Side-chain substitutions in a minibinder against an Amycolatopsis DUF6292 protein

The target was a DUF6292 domain-containing protein from Amycolatopsis, possibly a single domain of it. Its site consisted mainly of strands and loops, where small and hydrophobic residues lay among charged ones, most of them acidic.

The target sequence was: MISRTNGHERELVLHHRLPAYLAAVSTAVGVGVESCAADFGNPASAYIALDTRLPRYPGRDVALLWDERHGWAAVVEHDSGQDLLVVAYLGGELVPGPQRLARFLAAVWRGDVPAVPVAPVLHDGEAVLLDGLRRYRPDDWQWPR

The starting binder, a helical protein of 86 residues, was: SEVEAGLRSVIRQIDELTARLAAAGANPAPVLDDLERRFAALKERLRRLRAESDDPALVEEAEEKSKLFFQRSMRAYRRVEREARR

The two are predicted to dock like this:
């Protein structure tokens, strides 16, 4: 179901609070806001580039992807050079605390993840997303371009 | 319908942006600003069409294409930025 009656609230929360959440996650995983990008569409999505490499994928760039349908995923550069290969989905909460992402990456690094990643069941409800973001306060920081 | 035709046009134009980015290969810097500008316009158009559409499968296709281009573009931007710091 597409909720069109809450577009104004959604836009305010996403534009002001999603960046603050991503900044907190980026700090927890050892990078900064300069490594982050967000798309405030519907569904919303985000990208955090990481400096760490995974032992199983030497020489490949690593990133965290997030979108409001699947939550967080750890990814590496696909051999084709254009697409990203999902290594693991975090699962669970759509907006988990930043330290959960740090623990997730540690598990991914160790290989403590399923051999075949399975996309989680779609997270229900824009309200869950917006509620999860309410605790993250806006900053004046500008995203790198 | 007009909304359906618009959604299909957005999909085709995102595919064109993806092809242009792929064609740039190892040197995307000269095209990235233009691609981002065009993508921003397509995202705004998609937002408006989504609000008027009664075809959720077509909207989902357009949104998936948009997300994939965003990911490819951010990876290209990141590579250019890292090389510029050398």
């Amino acid at each position: 179901m597409i909720s069109r009656t809450n577009g104004h609230e959604r836009e305010l929360v996403l534009h002001h609070r999603l960046p603050a959440y991503l900044a907190a996650v980026s700090t927890a995983v050892g990078v900064g806001v300069e490594s982050c990008a967000a798309d405030f569409g519907n569904p919303a999505s985000a990208y955090i580039a990481l400096d760490t490499r995974l032992p199983r994928y030497p020489g490949r760039d690593v990133a965290l992807l997030w979108d409001e349908r699947h939550g967080w995923a750890a990814v590496v550069e696909h051999d084709s050079g254009q697409d990203l290969l999902v290594v693991a989905y975090l699962g669970g909460e759509l907006v988990p605390g930043p330290q959960r992402l740090a623990r997730f990456l540690a598990a991914v690094w160790r290989g403590d993840v399923p051999a075949v990643p399975v996309a989680p069941v779609l997270h229900d409800g824009e309200a869950v997303l917006l509620d999860g973001l309410r605790r993250y306060r806006p900053d004046d920081w500008q995203w790198p371009r | 319908s007009e909304v359906e035709a618009g959604l299909r046009s957005v999909i085709r134009q995102i595919d064109e942006l993806t092809a242009r980015l792929a064609a740039a290969g190892a040197n995307p810097a000269p095209v990235l600003d233009d691609l981002e500008r065009r993508f921003a316009a397509l995202k705004e158009r998609l937002r408006r069409l989504r609000a008027e559409s009664d075809d959720p499968a077509l909207v989902e296709e357009a949104e998936e294409k948009s997300k994939l281009f965003f990911q490819r573009s951010m990876r290209a931007y990141r590579r250019v930025e890292r090389e510029a710091r050398r």

All structures and binding effects described here were predicted by computation, and none was measured experimentally. Each round altered the running best, initially the starting design, and was compared with it.

Round 1 made A22L in the binder's first helix, and the variant ranked about the same. Leucine, like alanine, only grazed target Q82, while binder F70 lost its packing against target Y47. The substitution was not kept.

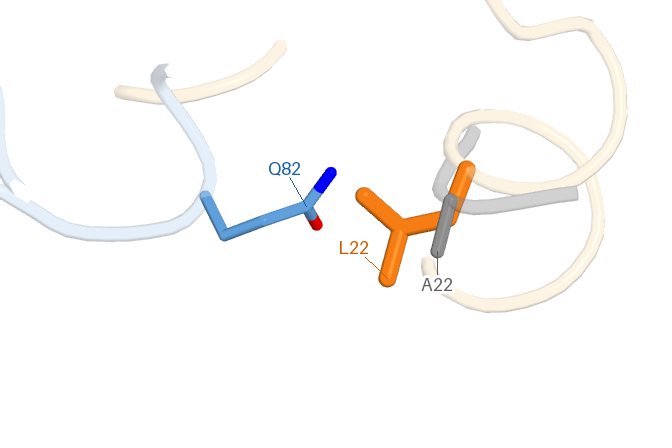
A22L beside target Q82, with the old side chain gray, the new one orange and the target blue. Only one of the repeated predictions is pictured each time, with dashes for its possible hydrogen bonds; a bond that most other predictions lack is treated as absent in the text.

In round 2, M74D in helix 3 was predicted to be severely damaging. Methionine had rested against target A37 and Y47, whereas the aspartate variant could not be placed reliably on the target. Burying a charge against this largely nonpolar patch was probably too costly.

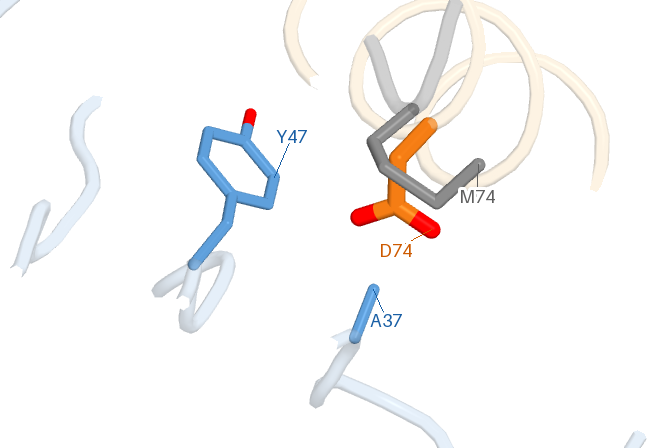
M74D with target A37 and Y47.

Round 3 changed the next residue, R75A, and the design was expected to be a much stronger binder. Arginine had packed against target E77 and L84, formed a salt bridge with E77 and hydrogen-bonded to the G81 backbone. Alanine only brushed these residues and target Y47, but binder R72 gained packing against target Q82, and binder R78 a hydrogen bond to the target V62 backbone. Removing a bulky side chain may have let the helix settle better. This became the running best.

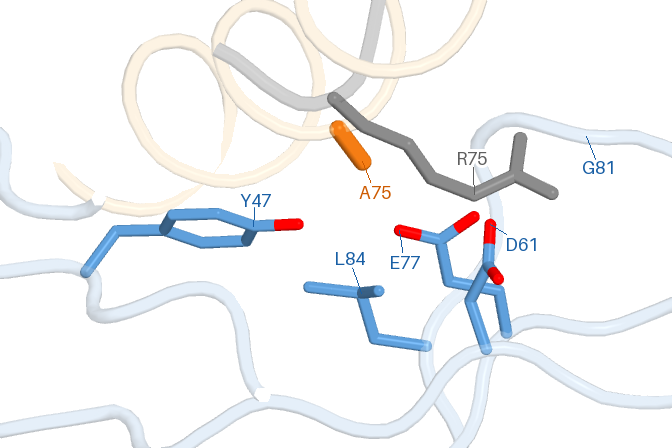
R75A among target Y47, D61, E77, G81 and L84.

L21F/F70R, in round 4, ranked far worse. Binder L21 in helix 1 had lain against target Q82, and binder F70 in helix 3 had covered target A37, A38, D39, S45 and A46. No dependable binding arrangement remained. Replacing that broad ring with a charged group was the likelier cause, although neither substitution was tested alone.

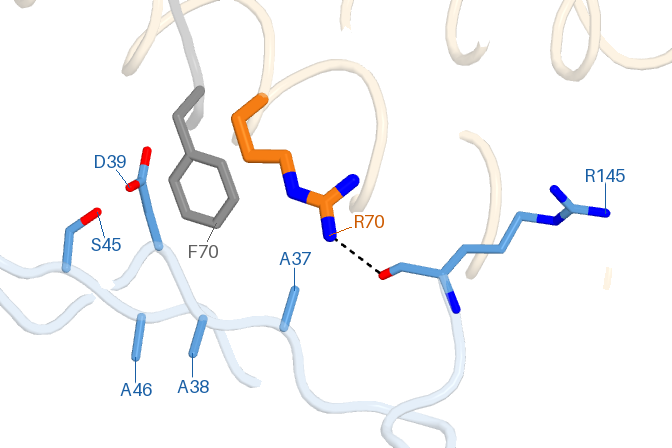
F70R facing target A37, A38, D39, S45 and A46.

Round 5 combined P28V/R50Q in helix 2, and the predicted effect was negative. Valine lost proline's faint contact with target Q82. Glutamine hydrogen-bonded to the backbone of target N42, which arginine had only skimmed, but the salt bridge from binder R72 to target D83 disappeared. Either substitution could have been responsible.

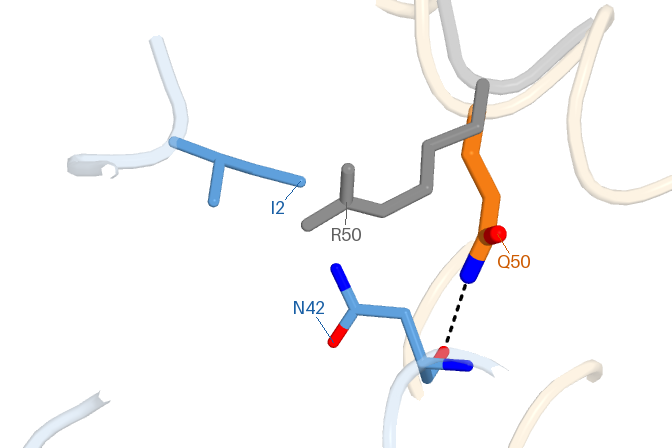
R50Q near target I2 and N42.

With R50K alone in round 6, the binder was predicted to bind more weakly. Lysine kept both the positive charge and the marginal contact with target N42, so the contacts did not explain the decline.

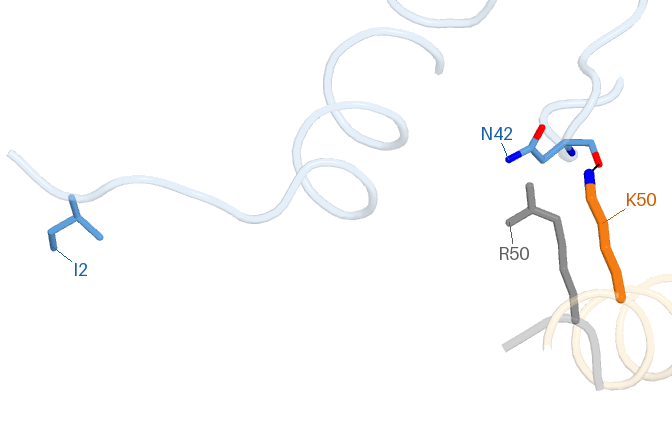
R50K alongside target I2 and N42.

Round 7 tried L21K/R50M, which ranked much worse. Lysine gave up leucine's packing against target Q82, though binder A22 now lay against that residue, and methionine lost the light touch on target N42. Neither new side chain held a steady contact, and their effects could not be separated.

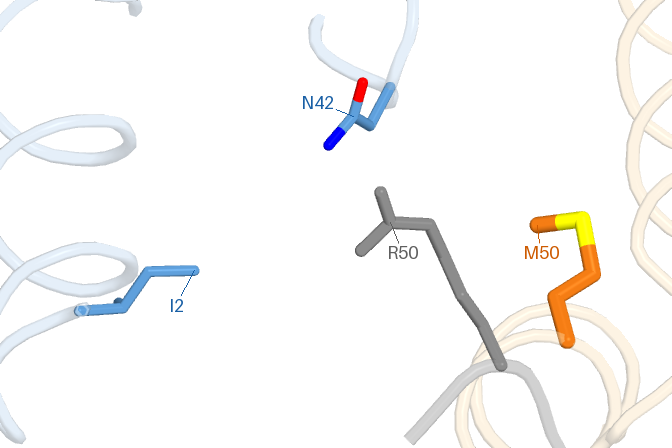
R50M with target I2 and N42.

In round 8, K43N in helix 2 had a strongly negative predicted effect. Lysine had formed a salt bridge with target D39, and the asparagine variant gave no convincing complex. A short, neutral amide presumably lacked both the reach and the charge to pair with that carboxylate.

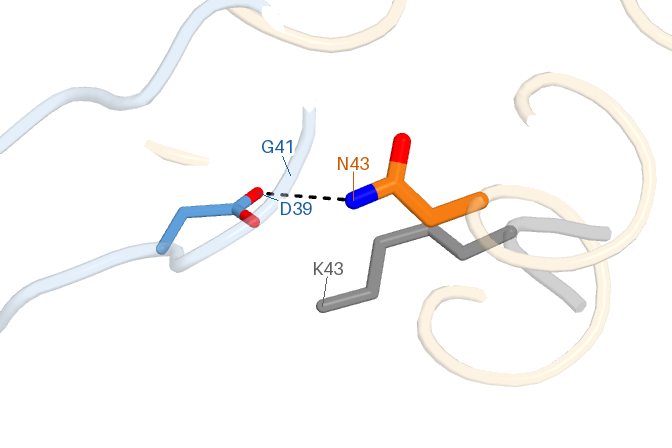
K43N beside target D39 and G41.

Round 9 introduced Y77H in helix 3, which was predicted to be tolerated, with essentially no change in rank. Neither ring engaged the target consistently in this background, which probably explained the indifference. The running best still carried only R75A.

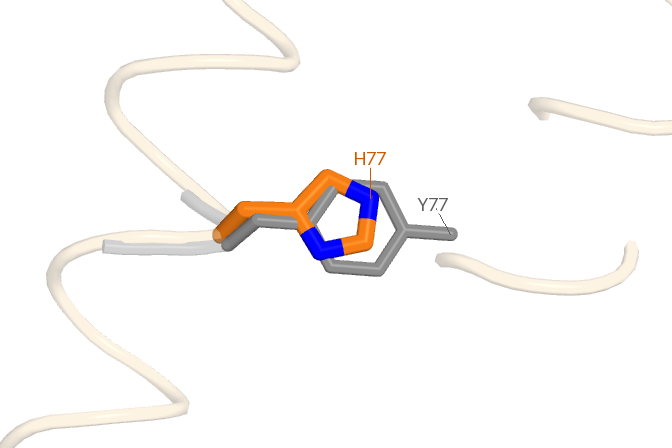
Y77H, with no target residue near enough to be drawn.

K43Y, in round 10, was expected to make a far weaker binder. The salt bridge to target D39 was again removed, and again the binder's placement became uncertain. Since a large neutral residue fared as poorly as a small one, the positive charge seemed to be what mattered.

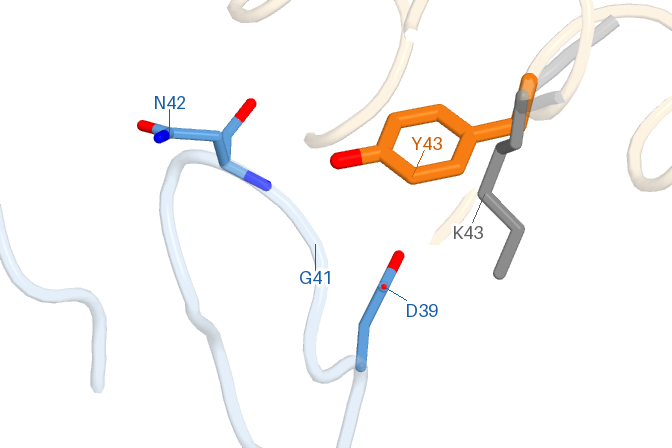
K43Y overlaid on the earlier design's pose, with target D39, G41 and N42.

Round 11 paired a loop substitution with one in helix 3, G25S/A75Y, and ranked far worse. Glycine's backbone hydrogen bond to target Q82 dwindled to a slight contact, while tyrosine pressed against target E77, which alanine had hardly reached. Binder R78 lost its salt bridge to that glutamate, and target R69 switched partners from binder E63 to E60. Renewed bulk at position 75 may have displaced the helix, though the pairing left this unproven.

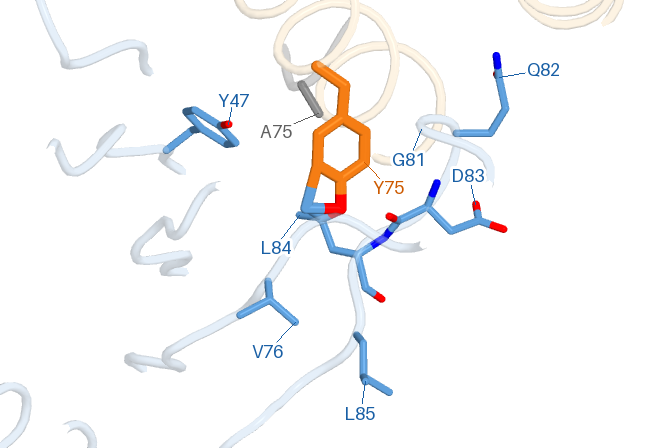
A75Y among target Y47, G81, Q82, D83 and L84.

For round 12, E60D/R79N in helix 3 was predicted to be very damaging. Aspartate turned a glancing contact with target R69 into a salt bridge, and binder R50 gained a hydrogen bond to target N42. Asparagine, however, lost arginine's salt bridge to target E77 and merely brushed target D61. That loss may have outweighed the gains, suggesting that salt bridges were not interchangeable.

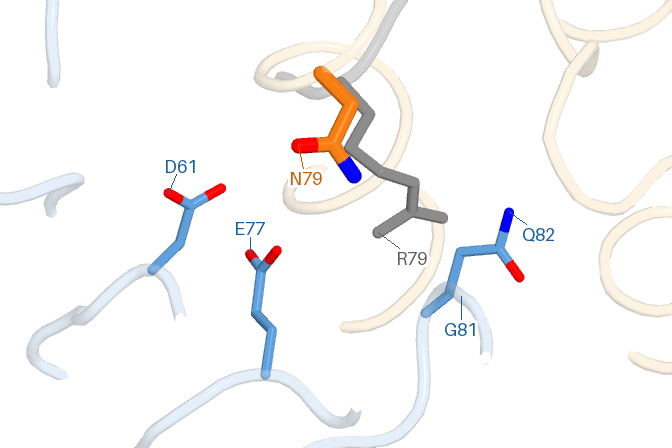
R79N near target D61, E77, G81 and Q82.

Round 13 made F39P/A75L, and the variant was predicted to bind far more weakly. Binder F39 had only grazed target D39, and binder A75 had sat lightly by target Y47, E77, G81 and L84, yet the variant had no reliable fit. Proline could have disrupted helix 2, leucine could have crowded the interface, or both.

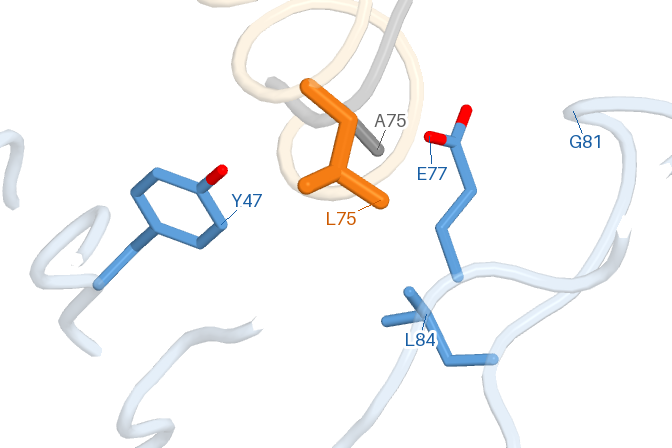
A75L with target Y47, E77, G81 and L84.

In round 14, E63L in helix 3 ranked much worse. Glutamate had packed against target N42 and P43 and paired with target R69. Leucine retained only the P43 contact, and the distant salt bridge from binder R78 to target E77 also vanished. Hydrophobic packing apparently could not replace the charge pair.

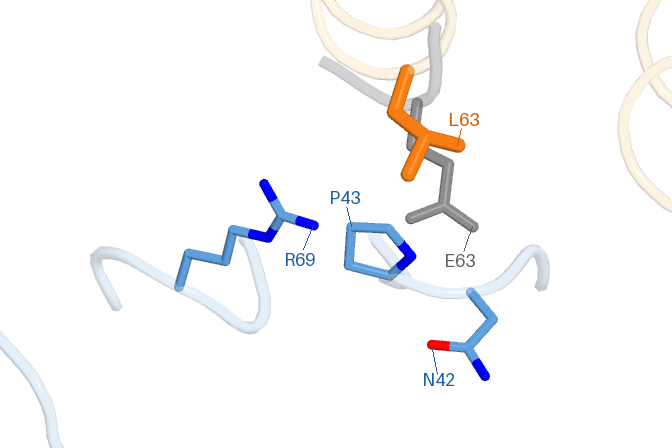
E63L beside target N42, P43 and R69.

Round 15 tested M74Q, giving what was expected to be a weaker binder. Glutamine still lay against target A37 and Y47, but binder R78 lost its packing against target D61 and its hydrogen bonds to the target L50 and V62 backbones. Being neutral and close to methionine in length may have made glutamine less harmful than aspartate, though still too polar for this patch.

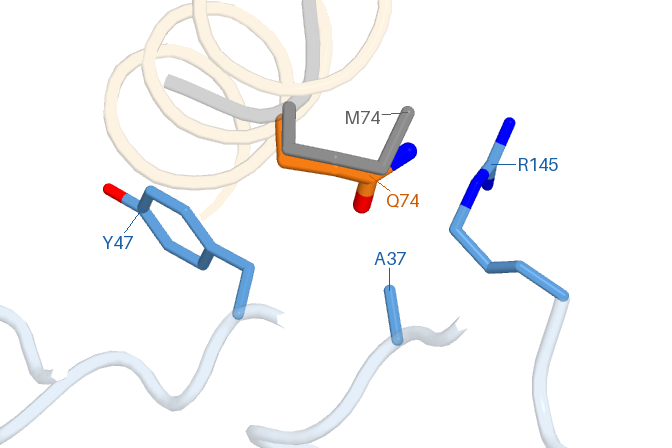
M74Q with target A37, Y47 and R145.

The predicted effect of R78L/R79Y, late in helix 3, was strongly negative in round 16. Binder R78 had made salt bridges to target D61 and E77 and hydrogen bonds to target Y47 and the L50 and V62 backbones. Leucine offered only packing, against target A49, D61 and E77. Tyrosine exchanged binder R79's salt bridge to target E77 for contact with target S80 and G81. Despite some gains elsewhere, binder F70 and M74 both lost their hold on target A37. Removing both positive charges beside an acidic patch was a plausible cause.

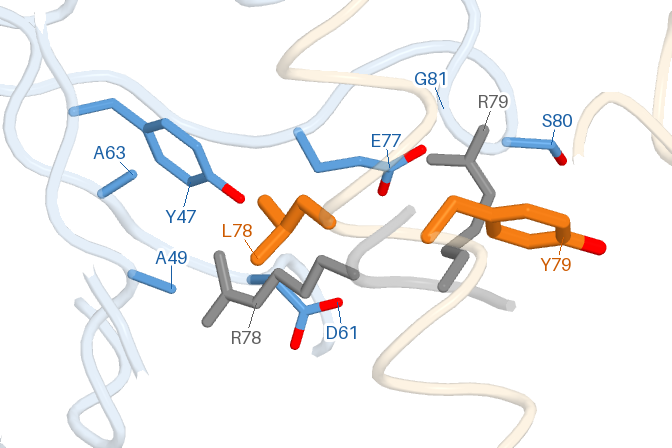
R78L/R79Y among target Y47, A49, D61, E77, S80 and G81.

Round 17 brought G25S/F39M, which was predicted to be advantageous. Serine traded the backbone hydrogen bond to target Q82 for a faint contact with target S80, and methionine lost phenylalanine's slight contact with target D39. These contacts did not account for the gain, and neither substitution could be credited alone. Both joined R75A in the running best. The result also pointed toward A75Y as the likelier problem in round 11.

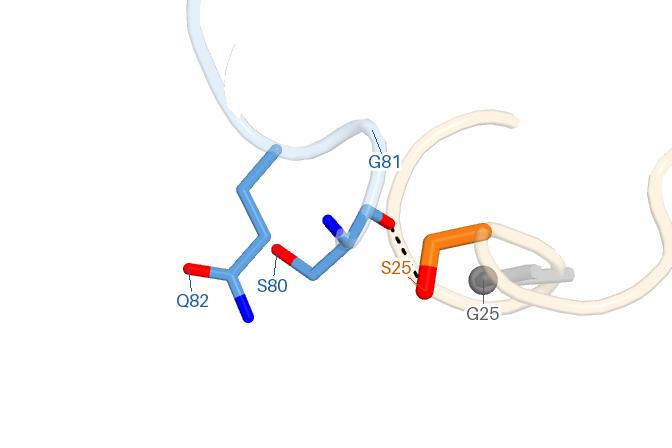
G25S near target S80, G81 and Q82.

In round 18, R50L ranked far worse. Leucine skimmed target N42 just as arginine had, and binder R78 even gained a salt bridge to target D61. Every variant that replaced binder R50 had now ranked worse, for reasons the contacts did not reveal.

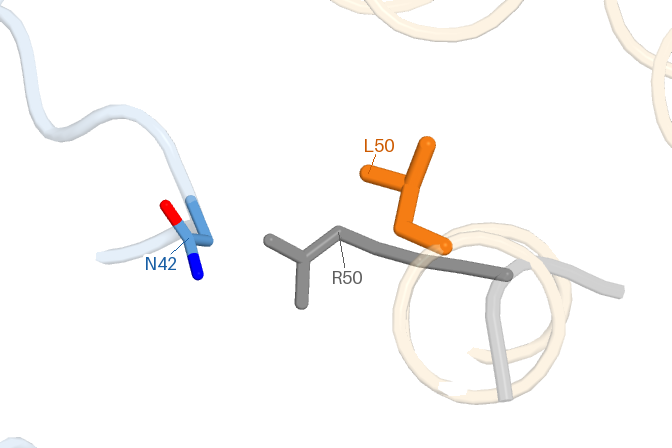
R50L beside target N42.

Round 19 made R78F, and the design was predicted to bind more tightly. Arginine's hydrogen bonds and its salt bridge to target E77 gave way to a ring lying against target S35, C36, Y47 and A49. Binder S25 now packed against and hydrogen-bonded to target Q82, and binder R72 gained packing against target D83. Broad aromatic contact apparently more than repaid the lost polar interactions. Unlike round 16, this variant also kept binder R79, so the contrast could not be assigned to the ring alone. R78F was carried forward.

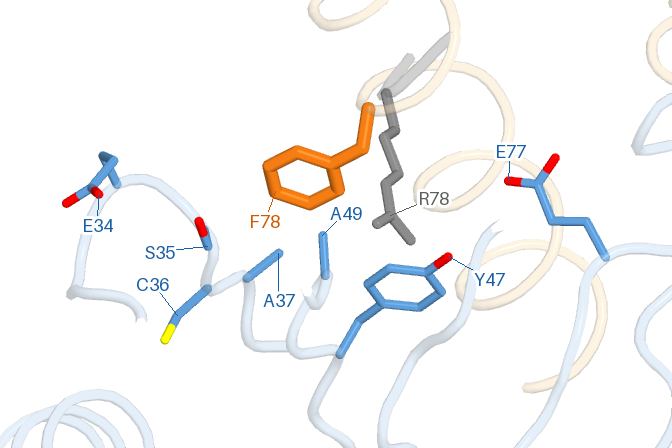
R78F facing target S35, C36, Y47, A49 and E77.

The best design overall carried G25S/F39M/R75A/R78F. It ranked far better than the start, and its interface was modelled with confidence.

Its sequence was: SEVEAGLRSVIRQIDELTARLAAASANPAPVLDDLERRMAALKERLRRLRAESDDPALVEEAEEKSKLFFQRSMAAYFRVEREARR

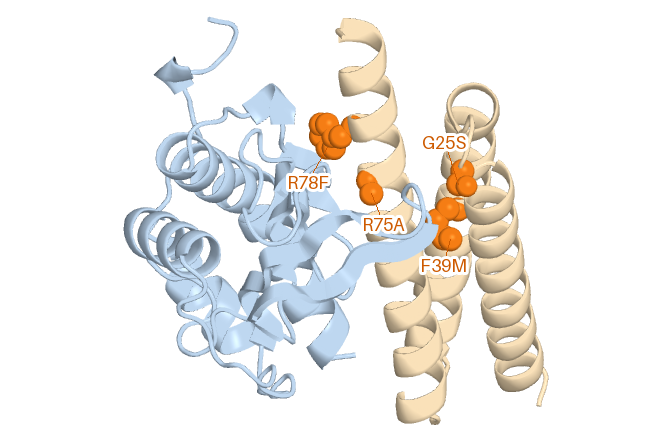
The whole final complex, with the target pale blue, the binder pale orange and the side chains that differ from the start as orange spheres.

Taken together, the predictions favored a binder whose third helix laid a nonpolar face across the target's strands. That meant phenylalanine at binder position 70 over target A37 to D39 and S45 to Y47, methionine at 74 against target A37 and Y47, a small alanine at 75, and phenylalanine at 78 against target Y47 and A49.

Around that face they favored complementary charges, most clearly binder K43 opposite target D39 and binder E63 opposite target R69. Binder R79 opposite target E77 also appeared valuable, though it was only changed in pairs. Binder E64, K67, R72 and R82 formed modelled salt bridges with target R69, D67, D83 and D61, respectively, but were never varied. Arginine was preferred at binder position 50 despite its sparse contacts, and binder S25 and M39 were favored together.

The predictions argued against polar or charged residues in the nonpolar face and against neutralizing binder positions 43 or 63. Less certainly, because the evidence came partly or wholly from paired substitutions, they also disfavored bulk at 75, proline within helix 2, and removing both arginines at 78 and 79.